# Editing a minibinder against bacterial acyl carrier protein

Target, bacterial acyl carrier protein: MNTIEKVKEIIAEQLGLEVAEVTAEARVTDDLGADSLDMVELVMELEEVFGLKIAEEEMEHISTVQDVVNYIEGEAHATSLYYWDWLGYSSWSRQGRRLV

Starting binder: DEKEKLYEESLELLRASVSELREVKNDLPPEISPEIKKILIEIIEIIMIIIMEKIIEKYKEVADDDDDEDLDHLLFLFNLFKAVANQ

Computed backbone of the complex, before any changes:
Amino acid sequence: MNTIEKVKEIIAEQLGLEVAEVTAEARVTDDLGADSLDMVELVMELEEVFGLKIAEEEMEHISTVQDVVNYIEGEAHATSLYYWDWLGYSSWSRQGRRLV
Amino acid sequence: DEKEKLYEESLELLRASVSELREVKNDLPPEISPEIKKILIEIIEIIMIIIMEKIIEKYKEVADDDDDEDLDHLLFLFNLFKAVANQ
């Protein structure tokens, strides 16, 4: 099952919609009627299913179903291929395990 | 790590709380007036805010206010909930 089909099924199940109602162009809150409980649960479910964590600044650019799919596909590709090799030289994490 | 375990527990509690409050919302009698339904939904949202505030407060006791990616994520979910609840 490809990413857009998987995202549409998750949204449809969470919102109690038919999958056919969940078009790529639909805005999750404005067109599909997601309320505040729906949005939090949806974000958490997408993060768990796809193994990612959506950043707050990226949420500004996510409005439609297609935006969600684009974000997920962009993150999965970048994380799997180049992030781990580059991270080997990153200074961000190695010191966190040292006891003071 | 105790902090990572607490973060995972925080997410589990948040997910459970959303699920329980959704059931409460869905079990509202369909015959109530739209005005009463709106008030009850607002109460449900207030309860969720209180729950999220307590989850974040508990996590902050362990996170110690450092640049913590997991704390930032909990705050993001809280801010998202509030933004959508307001319209």

All structures and outcomes here were computed, not measured, with each change judged by how a structure prediction model scored the interface.

## Step 1: D64→N and F81→L

Binder D64 lay in a loop without steady target contact, while F81, on helix 3, packed against target S36, L37 and V40. Editing both ranked worse than the starting design, which remained the reference. L81 reached only V40, and binder L11, K25 and M48 lost their contacts, although Q87 gained a hydrogen bond to target S36. Leucine may have filled this patch less well than the ring.

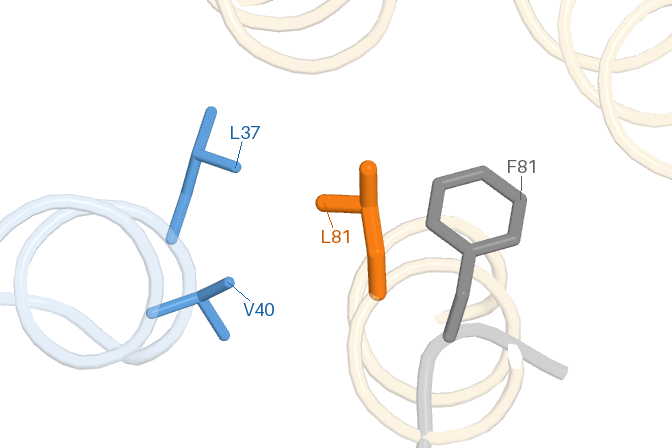
F81→L beside target L37 and V40, with the old binder overlaid on the new pose, the old side chain gray, the new one orange and target residues blue. Dashes in these pictures mark polar contacts in a single prediction; some don't hold up in repeat predictions, and the text doesn't count them.

## Step 2: L14→W, E69→D, V84→I and A85→I

Binder L14, on helix 1, touched target M44. On helix 3, V84 covered target D35, S36 and M39, while E69 and A85 grazed K53 and S36, respectively. Predicted binding was far weaker. The pose shifted, with W14 adding target V40 and I84 moving to V43 and M59, suggesting that the added bulk did not fit the original arrangement.

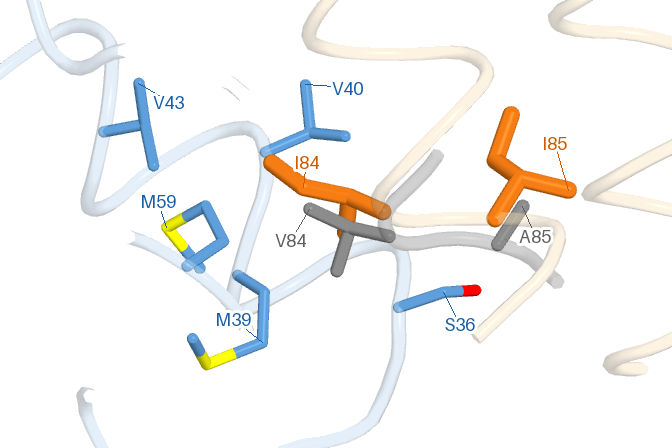
V84→I and A85→I near target S36, M39, V43 and M59, with the old binder overlaid on the new pose.

## Step 3: V18→F and F81→L

Binder V18, on helix 1, sat against target L37 and E41, and F81 also touched L37. This pair ranked far worse, and the model could not place the binder reliably. Since F81→L had been less costly in step 1, a ring at 18 was probably too large.

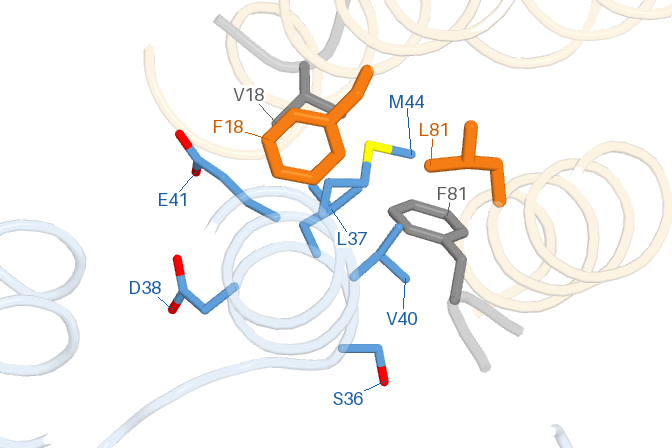
V18→F and F81→L with target S36, L37, V40 and E41.

## Step 4: V18→I and D70→N

Binder V18 contacted target L37 and E41, and D70, on helix 3, formed a salt bridge with target K53. The edited design was superior by the score and became the reference. I18 kept both contacts and added target V40, as did binder L77, while N70 hydrogen-bonded to K53. One extra carbon plausibly completed the hydrophobic packing, though neither edit was tested alone.

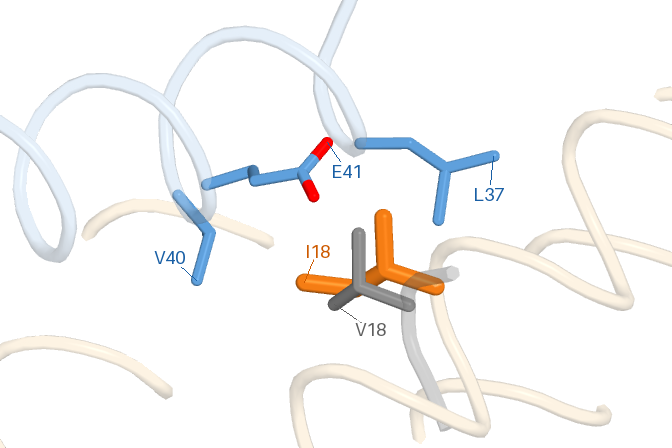
V18→I beside target L37, V40 and E41.

## Step 5: L11→F, L77→Y, L80→E and F81→K

Binder L11 rested on target M44. Along helix 3, L77 touched target V40 and M44, L80 touched V40 and V43, and F81 covered S36, L37 and V40. The edits were predicted to destabilize the complex greatly, and no trustworthy pose emerged. Charges at 80 and 81 would be costly to bury against this nonpolar surface, and the new rings may have added crowding.

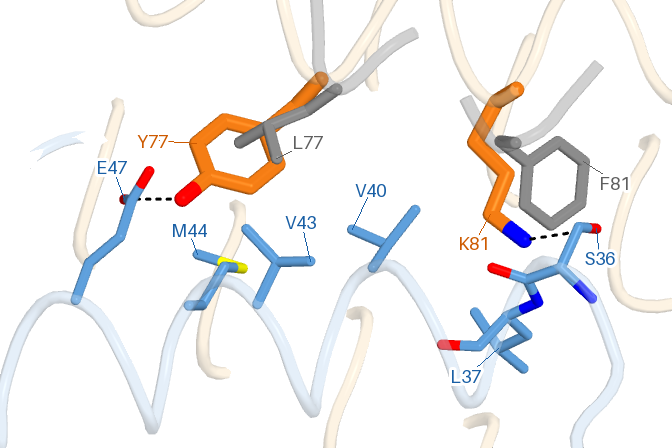
L77→Y and F81→K with target L37, V40, V43 and M44.

## Step 6: I18→A, K25→Y, L80→F and V84→N

Binder I18 packed on target L37, V40 and E41, K25 paired with D35, L80 met V40 and V43, and V84 met D35, S36 and M39. The variant was far inferior by the score. A18 retained only E41, and both Y25 and N84 lacked the D35 contact. F80 added target M39 and M59, apparently too little to offset the lost packing and salt bridge.

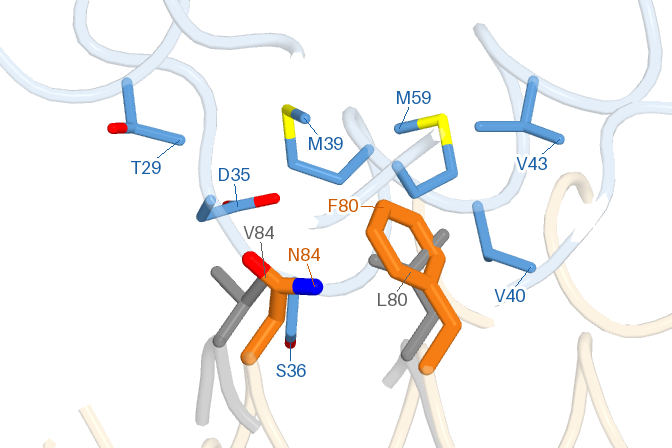
L80→F and V84→N among target S36, M39, V40, V43 and M59.

## Step 7: K25→R and L77→S

Binder K25, on helix 1, formed a salt bridge with target D35, and L77 covered V40 and M44. Predicted binding became much weaker. R25 bridged both target D35 and D38, but S77 only brushed V40, and binder L11 lost M44. Removing the central leucine likely outweighed an extra charge pair at the edge.

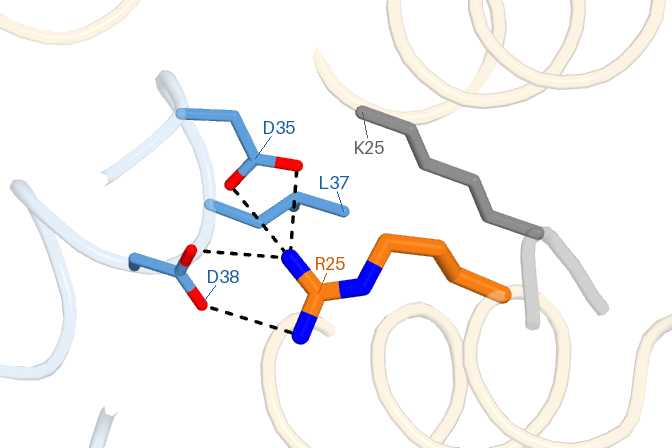
K25→R beside target D35, L37 and D38.

## Step 8: I46→E and F78→L

Neither binder I46, on helix 2, nor F78, on helix 3, touched the target consistently. The pair ranked better and was carried forward in the new reference. The replacements made no steady contact either, so the interface did not explain the gain; an effect on the binder's own fold was possible.

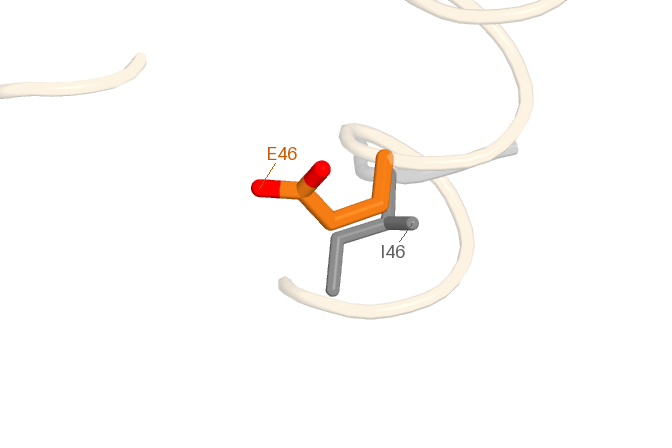
I46→E, with no target residue close enough to draw.

## Step 9: K37→R and D72→Q

Binder K37, on helix 2, and D72, on helix 3, had no lasting target contacts. The ranking was essentially unchanged, and the reference stayed. Both new residues also remained clear of the target, consistent with tolerant positions.

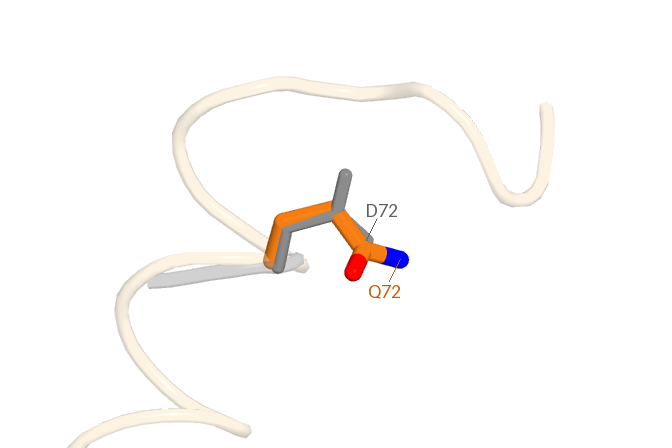
D72→Q, with no target residue near enough to show.

## Step 10: E8→M and F81→W

Binder E8, on helix 1, had no steady partner, whereas F81 lay over target S36, L37 and V40. This design ranked far below the reference. M8 made no contact and W81 lost S36, while binder M48 left target L37 and L77 left V40. The larger indole may have disturbed the packing around it.

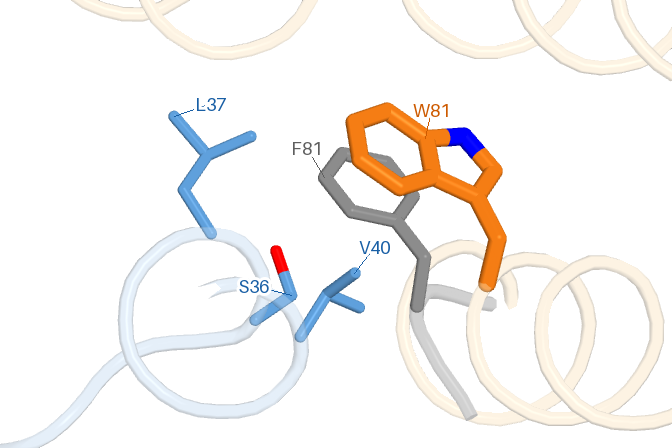
F81→W against target S36, L37 and V40.

## Step 11: E8→K, E69→Y, F81→Y and V84→L

Binder E8 was free of the target and E69 skimmed target K53, while F81 and V84 together covered D35, S36, L37, M39 and V40. A large destabilization of the complex was predicted. Y69 packed on K53 and Y81 kept the ring's partners, but L84 lost D35. Binder L77 also lost target V40, and N79 its hydrogen bond to E56. The added hydroxyl or longer leucine may have unsettled helix 3.

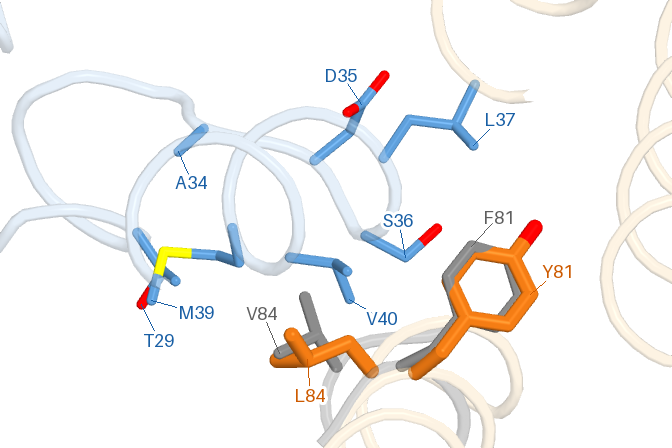
V84→L and F81→Y near target D35, S36, L37, M39 and V40.

## Step 12: L14→I and E42→R

Binder L14 leaned on target M44, and E42, on helix 2, had no regular contact. Predicted binding was about the same, so the reference was kept. I14 still packed on M44 and R42 found no partner, suggesting that either aliphatic isomer suited position 14.

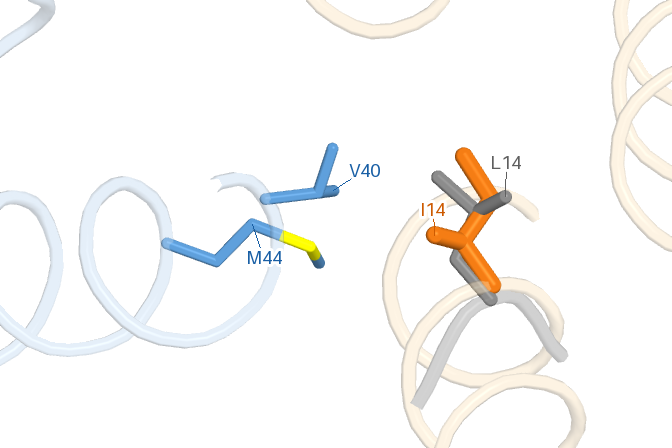
L14→I beside target V40 and M44.

## Step 13: E8→D, L14→I, R15→E and F81→L

Binder E8 had no partner, L14 and R15 packed on target M44, R15 also bridged to E48, and F81 touched S36, L37 and V40. The result was inferior by the score. I14 and L81 kept their contacts, but E15 lost the salt bridge and scarcely reached M44. An acid facing target E48 was a likely liability, although leucine at 81 had accompanied earlier losses too.

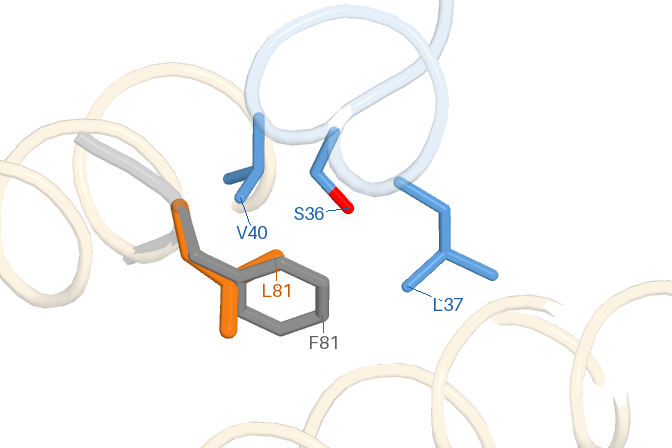
F81→L against target S36, L37 and V40.

## Step 14: M48→L and L80→I

Binder M48 reached from helix 2 to target L37, and L80 packed on V40 and V43. These conservative edits ranked far worse. L48 hardly reached L37, and I80 traded V40 for M59, while binder L77 lost target V40 and V84 lost D35. Reach and branching seemed to matter even with hydrophobicity preserved.

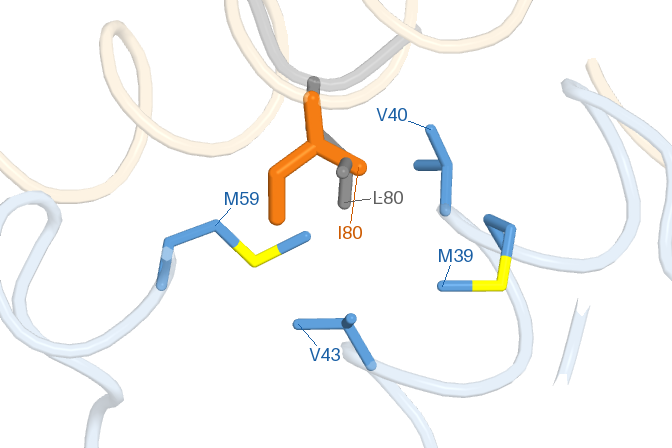
L80→I among target M39, V40, V43 and M59.

## Step 15: I18→V, E69→D, H73→L and V84→Y

Binder I18 touched target L37, V40 and E41, and E69 grazed K53. On helix 3, H73 packed on target E47 and K53 and hydrogen-bonded to E47, while V84 met D35, S36 and M39. Predicted binding fell sharply. V18 lost V40, L73 could not make the hydrogen bond, and Y84 exchanged D35 for T29. Binder N70 also lost its bond to K53, so several losses probably combined.

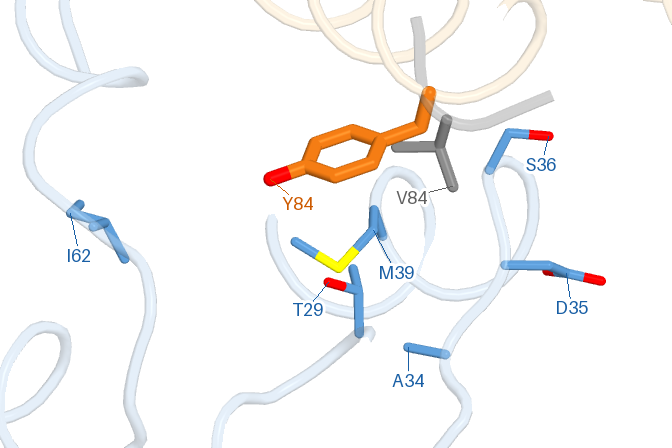
V84→Y near target T29, D35, S36 and M39.

## Step 16: L14→A, R15→K, E45→I and L77→W

Binder L14, R15 and L77 surrounded target M44, with R15 also pairing with E48 and L77 touching V40. Binder E45, on helix 2, brushed target S36. The variant was much inferior by the score. W77 added target V43 and a hydrogen bond to E47, and K15 kept the salt bridge. However, A14 barely reached M44, and binder I18 and M48 both lost target L37. The tryptophan may have wedged the surfaces apart.

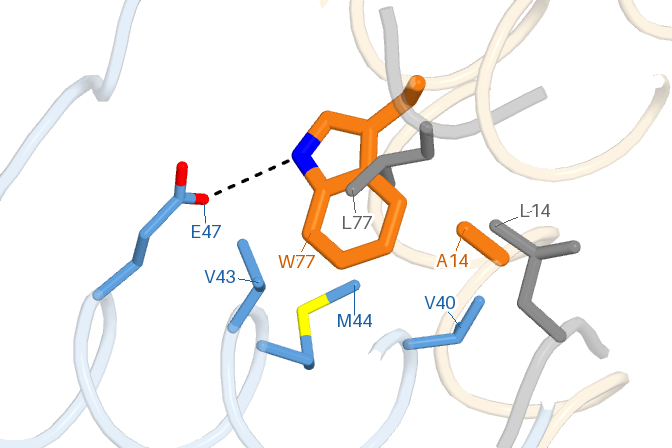
L77→W and L14→A around target V40, V43, M44 and E47.

## Step 17: K37→R, K60→H, E61→D and F76→M

Binder K37, K60 and E61, all on helix 2, lacked steady contacts, while F76, on helix 3, packed on target V43, I54, E56 and M59. These edits were predicted to stabilize the complex and became the reference. M76 retained only E56, but binder N79 gained packing on target E56, L80 on M59 and V84 on T29. A flexible methionine may have let helix 3 settle, though the helix 2 edits could have contributed without touching the target.

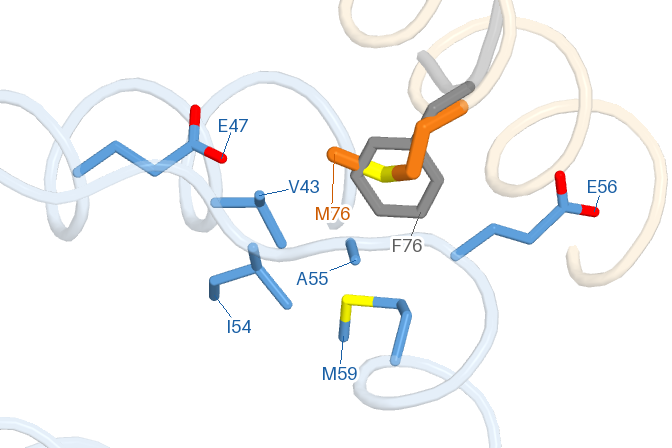
F76→M near target V43, I54, E56 and M59.

## The resulting design and the target's preferences

The best design combined the edits of steps 4, 8 and 17. It ranked far better than the start and had a confidently predicted interface.

Final binder: DEKEKLYEESLELLRASISELREVKNDLPPEISPEIRKILIEIIEEIMIIIMEKIIEKYHDVADDDDDENLDHLLMLLNLFKAVANQ

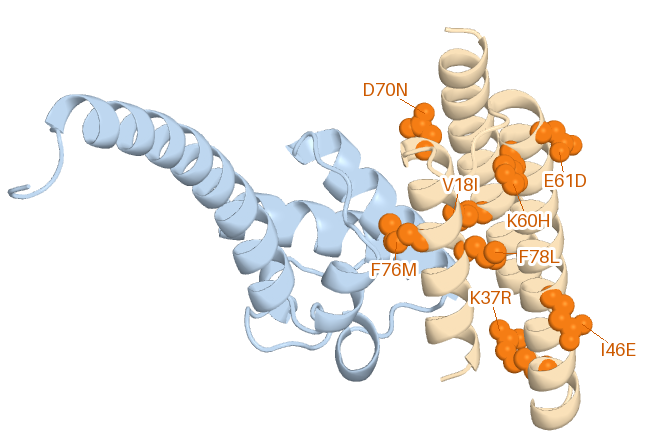
The whole final complex, with the target pale blue, the binder pale orange and side chains that differ from the start as orange spheres.

The predictions favored closely fitted hydrophobic side chains over target L37, M39, V40, V43 and M44. On the binder, these were leucine at 11, 21, 77 and 80, leucine or isoleucine at 14, isoleucine at 18, methionine at 48, phenylalanine at 81 and valine at 84. Methionine at 76 served at the edge, beside target E56.

Around that core, the favored design set binder R15 against target E45 and E48, R22 against D38 and E41, and K25 against D35. Binder N70, H73 and N79 supplied hydrogen bonds to target K53, E47 and E56, respectively.

Because edits always came in groups, the preference at any single position remained an inference. Taken together, the predictions argued against larger rings, charges or very small side chains in the core, against any tested replacement of binder F81, and against an acid at 15. They favored even coverage of the hydrophobic patch over extra contacts from one bulky residue.